Interviewer: What is the target, and where is the site?

Designer: It is KhpA, a bacterial RNA-binding protein. The site spans two helices, the loop between them and a neighbouring strand. The structures and binding effects, however plausible, are computed rather than measured.

Interviewer: The target sequence is: MKEFVEYIIKSLVEHPEDVSVSESTGEKSIVLEIRVKESDIGLVVGRQGNTIMSVRRLVNAVGRKQGKTVRVSIIE

The starting antibody Fv is: VH: QVQLVQSGAEVKKPGASVKVSCKAFGYTFTSYYMHWVRQAPGQGLEWVGWIIPNNGGTNYAQKFQGRVTMTRDTSISTAYMELSRLRSDDTAVYYCARQSFSNSDDIIWGQGTMVTVSS VL: DIQMTQSPSSVSASVGDRVTIACRASESVYDYLNWYQQRPGKAPQLLIYAADKLASGVPSRFSGSGSGTDFTLTINSLQPEDFATYYCQQDDYSQVTFGGGTKLEIK

Modelled complex:
């Protein structure tokens, strides 16, 4: 799911060269950390938060099939 | 030092509008959410909405939809909340709060602005 | 909107007691659940974020647990400064909802 999220985020931002996504997997959780240029944060979140919320819902649907909760953070 | 400084107390009559300001210091204003939260005397906390100063995007609690407008002026690092058609039950302290986009403990609150609505 | 139901609404306890406060969400909020402490006349202060992570500077006698819809705040060995009002808050970075609050009083 890391590669999928990275592809989506790179397509949304003005500085795709500064995008990276890291994934850490534990027993009960998966942590995704999205790094973007500070000026691109608004594009990742979306005007009403809908973009990042959609990403979170999608990755949690995938994680639920694996019995895990997915945490998504945006890091500057 | 990171700090949010809000405008002073206001007394308004029912039917009027109020506009509260929140000036940001010590951080990049466009890189965080700005929330507005209110608390009526003796009551709990109530989220009013947020603005993303970067793009001006807003999201309001359903209760306030149609009566609240949140704006910002990035040139002076200031957020605004305007509440219209005031009623006596809008009497509250109104807080601004800056929040990180990360799921973290990075949150800063303003000092609060008392808005009193009385006839 | 997501509703947050907090219980009890008030509790009386003594210094040294263990207190548990519950919070239930009307739908899953995953771990996007915070706990705040508010003393009279002060702005709220964050205690717990991400359901179970202690905010910087908060004493270890505070702990949070839960995920999905059911969450708890536990205060072990109450201190005089812990007598305040506590709020749970969901924050999924789109919507924010506070619980109704729990007033913790000395008795």
């Amino acid at each position: 799911m890391k590669e999928f999220v990275e592809y989506i985020i790179k397509s949304l931002v003005e500085h795709p060269e500064d995008v990276s996504v890291s994934e850490s997997t534990g027993e009960k959780s998966i942590v995704l950390e999205i790094r973007v240029k500070e000026s691109d944060i608004g594009l990742v979140v979306g005007r009403q938060g809908n973009t990042i919320m959609s990403v979170r819902r999608l990755v949690n649907a995938v994680g639920r099939k694996q019995g895990k909760t997915v945490r998504v953070s945006i890091i500057e | 030092q990171v700090q949010l400084v809000q405008s002073g107390a206001e007394v308004k009559k029912p039917g009027a509008s109020v506009k509260v300001s929140c000036k940001a210091f010590g951080y990049t204003f466009t890189s965080y959410y700005m929330h507005w939260v209110r608390q009526a005397p003796g009551q709990g906390l109530e989220w009013v909405g947020w603005i993303i100063p970067n793009n001006g995007g807003t999201n309001y609690a359903q209760k306030f939809q149609g009566r609240v407008t949140m704006t910002r002026d990035t040139s002076i690092s200031t957020a605004y909340m305007e509440l219209s058609r005031l009623r006596s039950d809008d009497t509250a302290v109104y807080y601004c709060a800056r929040q990180s986009f990360s799921n973290s403990d990075d949150i800063i609150w303003g000092q609060g602005t008392m808005v009193t609505v009385s006839s | 909107d997501i509703q947050m139901t907090q219980s009890p609404s008030s509790v009386s306890a003594s210094v040294g007691d263990r207190v548990t406060i519950a919070c239930r969400a009307s739908e899953s909020v995953y771990d996007y659940l915070n706990w705040y402490q508010q003393r009279p006349g002060k702005a709220p202060q964050l205690l717990i974020y991400a359901a179970d992570k202690l905010a910087s500077g908060v004493p270890s006698r505070f702990s949070g647990s839960g995920s999905g819809t059911d969450f708890t705040l536990t205060i072990n060995s109450l201190q005089p400064e812990d007598f305040a009002t506590y709020y749970c808050q969901q924050d999924d970075y789109s919507q924010v909802t506070f619980g109704g609050g729990t007033k913790l009083e000395i008795k």

Designer: Numbering runs sequentially along each chain. I mark antibody residues heavy or light; the rest are the target's. Each trial modifies the parent sequence, meaning the best design so far.

Interviewer: What happens with heavy Gly57→Gln + light Tyr93→Phe?

Designer: The start has no reliable pose, so the old contacts are unknown. The pair is predicted to bind far better and becomes the parent sequence. Heavy Gln57, in CDR-H2, rests on Gly42 and hydrogen-bonds to the Gly46 backbone; light Phe93, in CDR-L3, meets Val45, Ile52 and Arg56. An amide plausibly suits exposed backbone, and a nonpolar ring the hydrophobic patch, but their contributions cannot be separated.

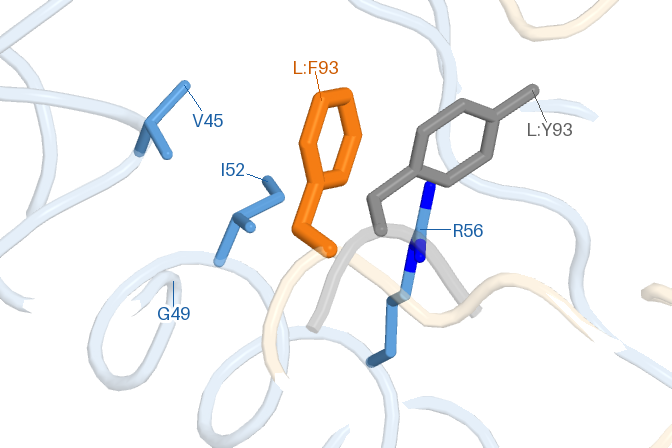
Light Tyr93→Phe near Val45, Gly49, Ile52 and Arg56, with the old side chain gray, the new orange and target residues blue. The close-ups each come from a single predicted structure, whose polar contacts are dashed; the description keeps to bonds found in a majority of the models.

Interviewer: And heavy Asn103→Ala + light Ser94→Gly?

Designer: Heavy Asn103, in CDR-H3, hydrogen-bonds through its backbone to Arg71, while light Ser94 touches Met53. Predicted binding is far worse. The alanine lies against Arg71, its backbone bonding to Ser73 instead, and the glycine only grazes the target. Heavy Ser102 also loses its Arg71 bond, so rearrangement along the strand may contribute.

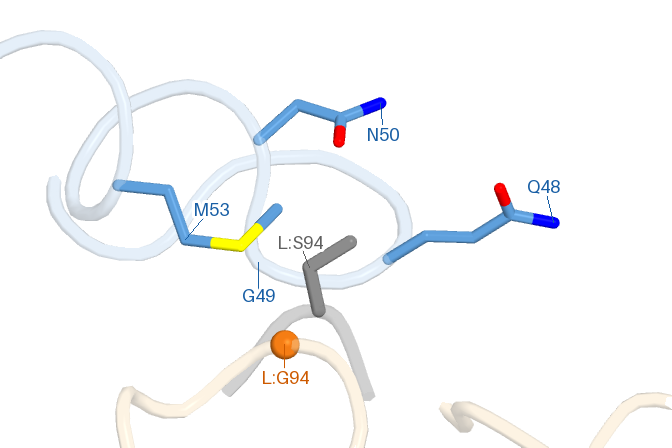
Light Ser94→Gly near Gln48, Gly49, Asn50 and Met53.

Interviewer: What about light Asp31→Asn, in CDR-L1?

Designer: The aspartate touches Thr69 and forms a salt bridge with Arg71. This swap is predicted to bind better and is kept. Asparagine retains Thr69 and hydrogen-bonds to Arg71 through both side chain and backbone, while light Tyr30 and light Asp91 gain contacts with Arg56. That network apparently outweighs the charge pair.

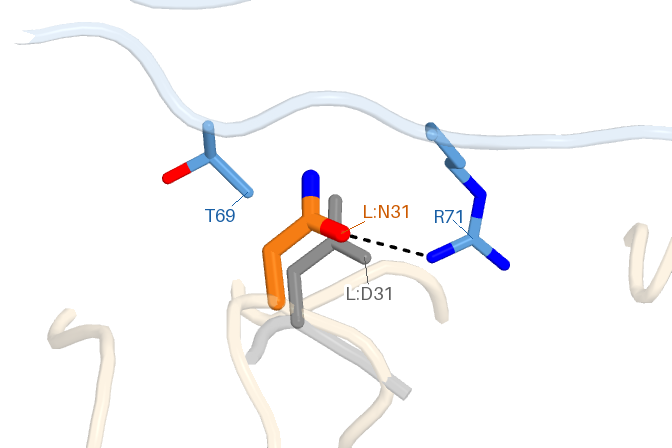
Light Asp31→Asn beside Thr69 and Arg71.

Interviewer: How does heavy Gln99→Lys fare?

Designer: This CDR-H3 glutamine has no lasting target contact. The variant is predicted to bind far worse. Lysine makes none either, but light Asn31 loses its bonds to Arg71, which heavy Asn103 now leans against. The added charge may disturb the neighbouring loops.

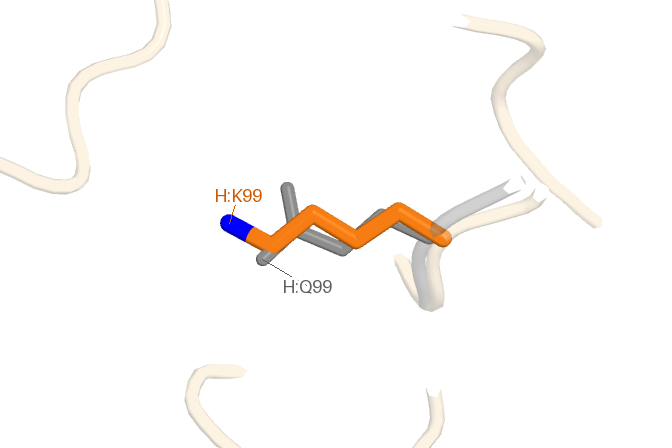
Heavy Gln99→Lys, with no target residue close enough to draw.

Interviewer: And heavy Tyr33→Leu, in CDR-H1?

Designer: The tyrosine also lacks a steady target contact. Predicted binding is better, so leucine joins the parent sequence. It gains no contact itself, though light Ser94 now hydrogen-bonds to the Gln48 backbone. The benefit may be indirect, through how the loops settle.

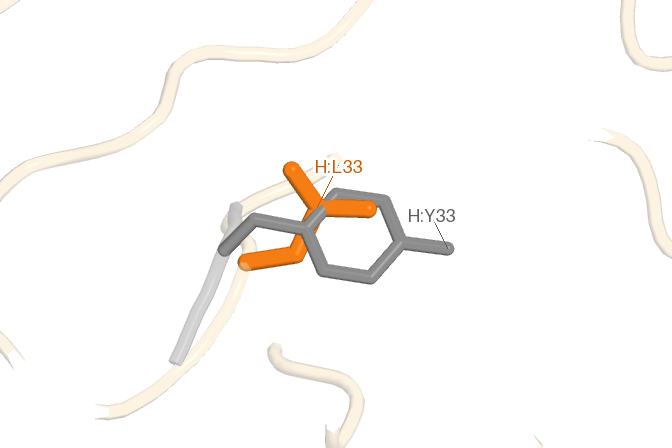
Heavy Tyr33→Leu, with no target residue within drawing range.

Interviewer: What comes of heavy Phe101→Arg + light Ser94→Asp?

Designer: Heavy Phe101 nestles against Ile41, Val45 and Ile74, pairing backbones with Ile74; light Ser94 bonds to Gln48. The combination is predicted to bind far worse, and no dependable pose remains. A charge in that hydrophobic patch is probably costly, though the aspartate could also hurt.

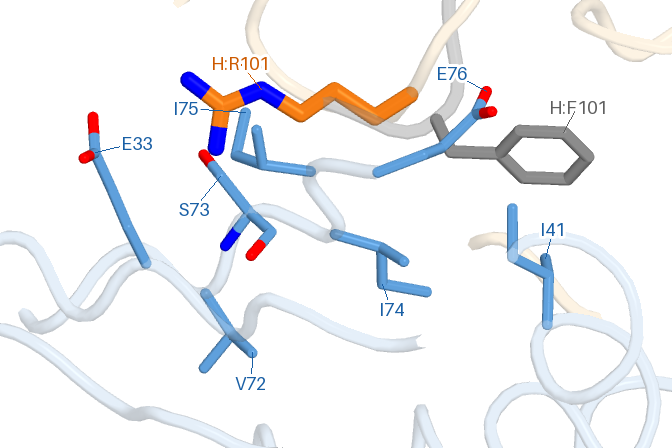
Heavy Phe101→Arg laid onto the earlier pose, near Ile41, Val72, Ser73 and Ile74.

Interviewer: What about heavy Thr30→Ser?

Designer: This CDR-H1 threonine only brushes Glu38. Predicted binding is about the same, so the parent sequence stays. Serine hydrogen-bonds to Glu38 while heavy Asn54 stops doing so, perhaps an even trade.

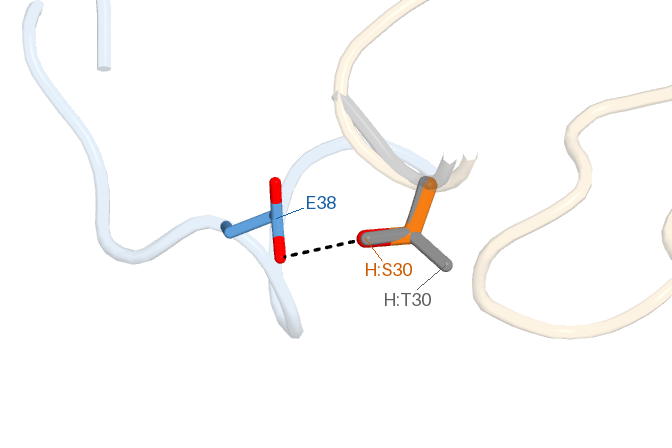
Heavy Thr30→Ser beside Glu38.

Interviewer: And heavy Thr30→Asn?

Designer: From the same glancing contact, predicted binding is essentially unchanged. Asparagine likewise skims Glu38, apparently adding nothing.

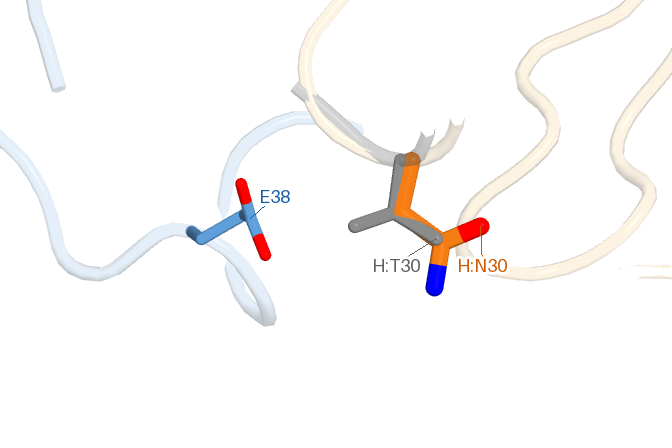
Heavy Thr30→Asn beside Glu38.

Interviewer: What does light Ser94→Gly do alone?

Designer: The serine bonds to the Gln48 backbone. The swap is predicted to bind worse. Glycine hardly reaches Gln48 or Met53, light Phe93 loses Met53, and contacts around Arg56 reshuffle. Losing the hydroxyl and loosening the loop could both matter.

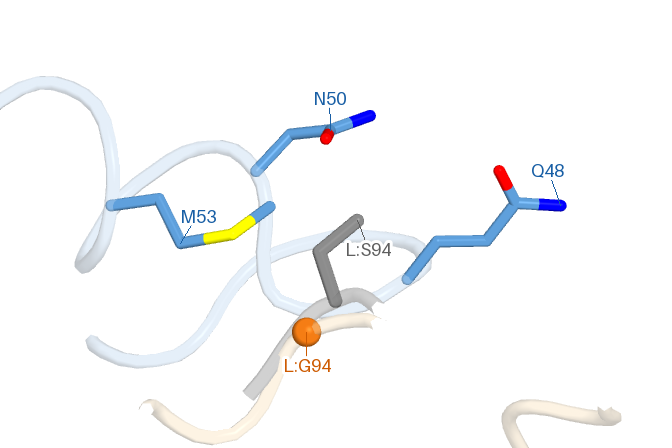
Light Ser94→Gly near Gln48, Asn50 and Met53.

Interviewer: How about light Tyr30→Phe + light Asp91→Gly?

Designer: The tyrosine lies against Arg56 and Asn60, and the aspartate's backbone bonds to Arg56. The pair is predicted to bind about as well and is not kept. Phenylalanine meets Arg57 and Asn60, while glycine has no steady contact. Light Asp92 gains a salt bridge with Arg56, but heavy Phe101 loses Val45 and its Ile74 backbone bond, so gains and losses may cancel.

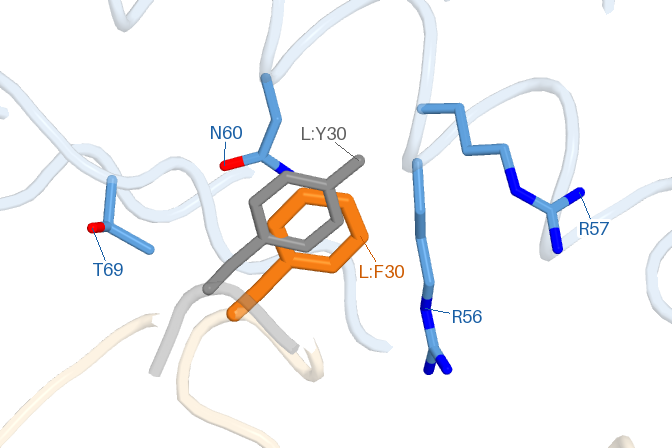
Light Tyr30→Phe near Arg56, Arg57, Asn60 and Thr69.

Interviewer: And light Asp92→Asn?

Designer: The aspartate rests on Met53. Modelled binding holds level. Asparagine keeps that contact, which suggests the charge is dispensable here.

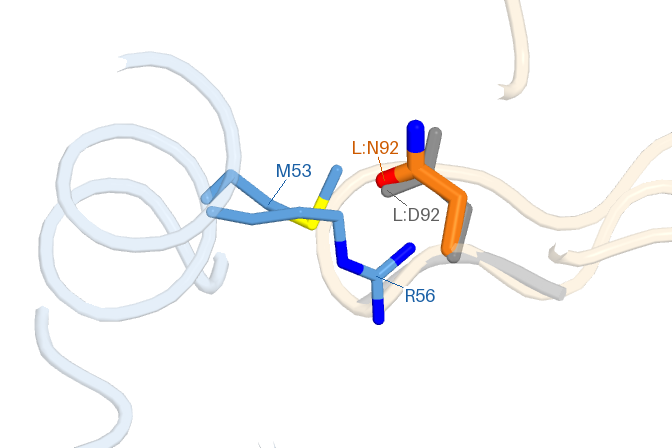
Light Asp92→Asn near Met53 and Arg56.

Interviewer: What happens with light Asn31→Ser?

Designer: The asparagine touches and hydrogen-bonds to both Thr69 and Arg71. The variant is predicted to bind similarly, and asparagine stays. Serine preserves both bonds to Arg71, which may be why either neutral residue serves.

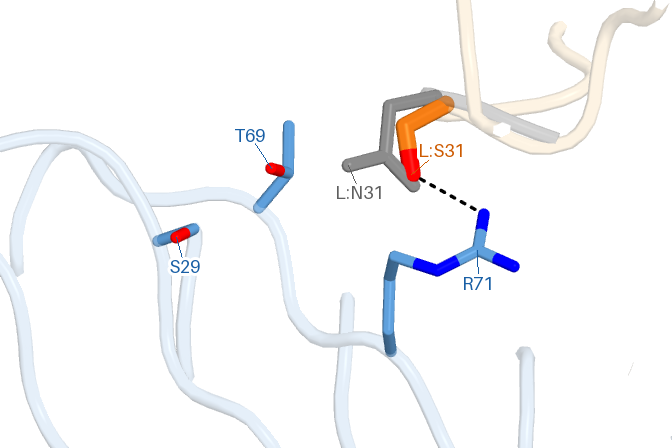
Light Asn31→Ser near the target's Ser29, Thr69 and Arg71.

Interviewer: What about heavy Thr30→Asp?

Designer: Threonine is at the edge of Glu38's reach. Predicted binding is much the same. Aspartate scarcely meets Glu38, perhaps limiting repulsion, although heavy Asn54 loses its bond there.

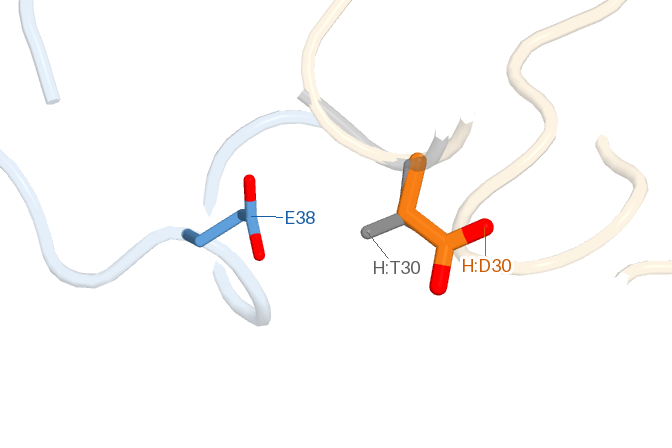
Heavy Thr30→Asp beside Glu38.

Interviewer: And heavy Thr30→Val?

Designer: Again the old contact with Glu38 is marginal, and expected binding stays level. Valine grazes it too, and the heavy Asn54 bond goes. Threonine's hydroxyl seems unnecessary.

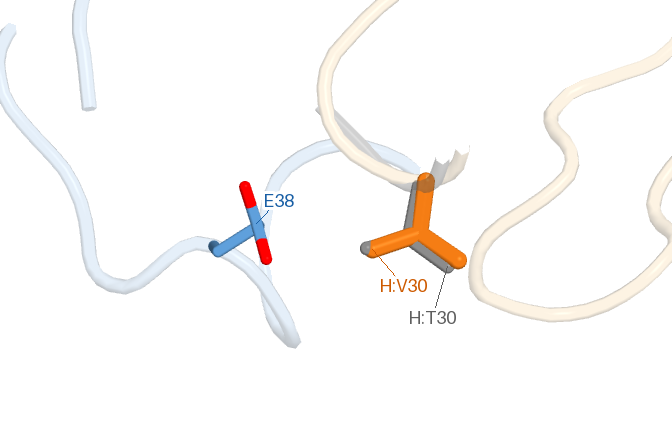
Heavy Thr30→Val beside Glu38.

Interviewer: How does heavy Gln57→Leu + heavy Ser102→Thr fare?

Designer: The glutamine bonds to the Gly42 and Gly46 backbones; the serine's backbone bonds to Ser73 and Ile74. This trial is predicted to bind far worse. Leucine only skirts the target, while threonine keeps the Ile74 bond and touches Ile75 but loses Ser73. Light Ser94 also loses its Gln48 bond. Leucine's inability to replace the amide's bonds is a likely cause, though neither swap is isolated.

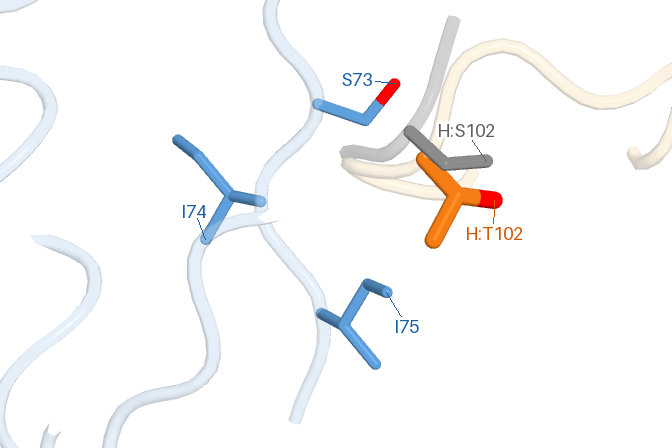
Heavy Ser102→Thr beside Ser73, Ile74 and Ile75.

Interviewer: And heavy Thr30→His?

Designer: Threonine offers only its faint touch on Glu38. The prediction is for comparable binding. Like serine, histidine gains a Glu38 hydrogen bond as heavy Asn54 loses one, apparently for no net benefit.

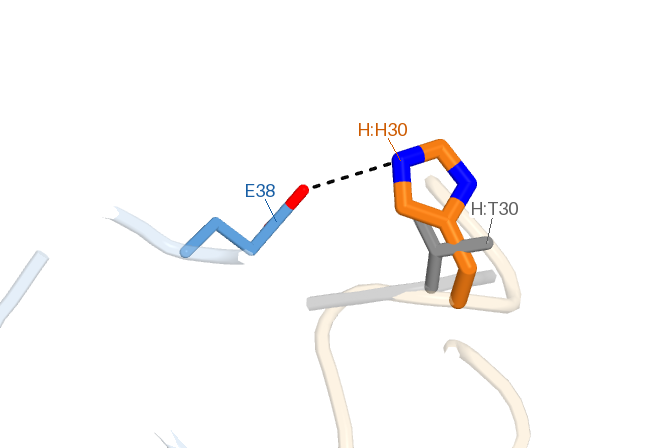
Heavy Thr30→His beside Glu38.

Interviewer: What comes of heavy Asn54→Asp + light Tyr32→Phe?

Designer: The asparagine, in CDR-H2, bonds to Glu38. The tyrosine lies against Arg56 and Arg71 and bonds to the Val72 backbone. Predicted binding is far worse, with no trustworthy pose. Aspartate may repel Glu38, and phenylalanine lacks the hydroxyl for Val72. Other trials tolerate losing the heavy Asn54 bond, so that loss alone is an unlikely explanation.

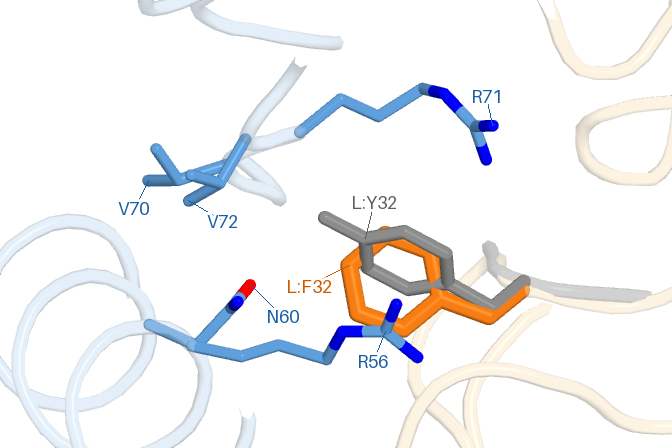
Light Tyr32→Phe laid onto the earlier pose, near Arg56, Asn60, Arg71 and Val72.

Interviewer: Which design is best overall?

Designer: It carries heavy Tyr33→Leu + heavy Gly57→Gln + light Asp31→Asn + light Tyr93→Phe. It is predicted to bind far better than the start, with a confidently modelled interface.

Its sequence is: VH: QVQLVQSGAEVKKPGASVKVSCKAFGYTFTSYLMHWVRQAPGQGLEWVGWIIPNNGQTNYAQKFQGRVTMTRDTSISTAYMELSRLRSDDTAVYYCARQSFSNSDDIIWGQGTMVTVSS VL: DIQMTQSPSSVSASVGDRVTIACRASESVYNYLNWYQQRPGKAPQLLIYAADKLASGVPSRFSGSGSGTDFTLTINSLQPEDFATYYCQQDDFSQVTFGGGTKLEIK

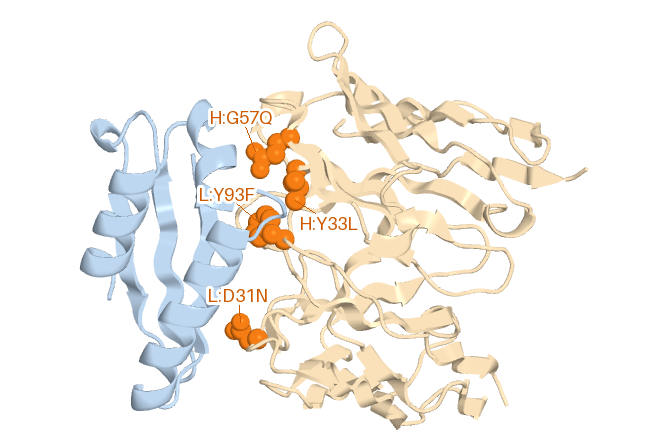
The final complex, with the target pale blue, the binder pale orange and side chains that differ from the start as orange spheres.

Interviewer: What does this target want from a binder?

Designer: The predictions favor a hydrophobic centre surrounded by hydrogen bonds. Heavy Phe101 and light Phe93 between them cover Ile41, Val45, Ile52, Met53 and Ile74, with heavy Trp50 and heavy Ile52 also against Val45. The backbone of heavy residues 101 to 103 holds the strand.

Around that centre, they favor neutral polar side chains that reach target backbone: heavy Gln57 to Gly42 and Gly46, light Ser94 to Gln48, and light Tyr32 to Val72. Facing Arg71, light position 31 suits asparagine or serine over aspartate. Away from direct contact, heavy position 33 prefers leucine to tyrosine, while peripheral heavy position 30 accepts varied side chains without gain.

They argue against lysine at heavy 99 and glycine at light 94. With less certainty, because the swaps come in pairs, they also discourage adding charge at heavy 101, heavy 54 or light 94, and removing the hydrogen-bonding groups of heavy Gln57 or light Tyr32.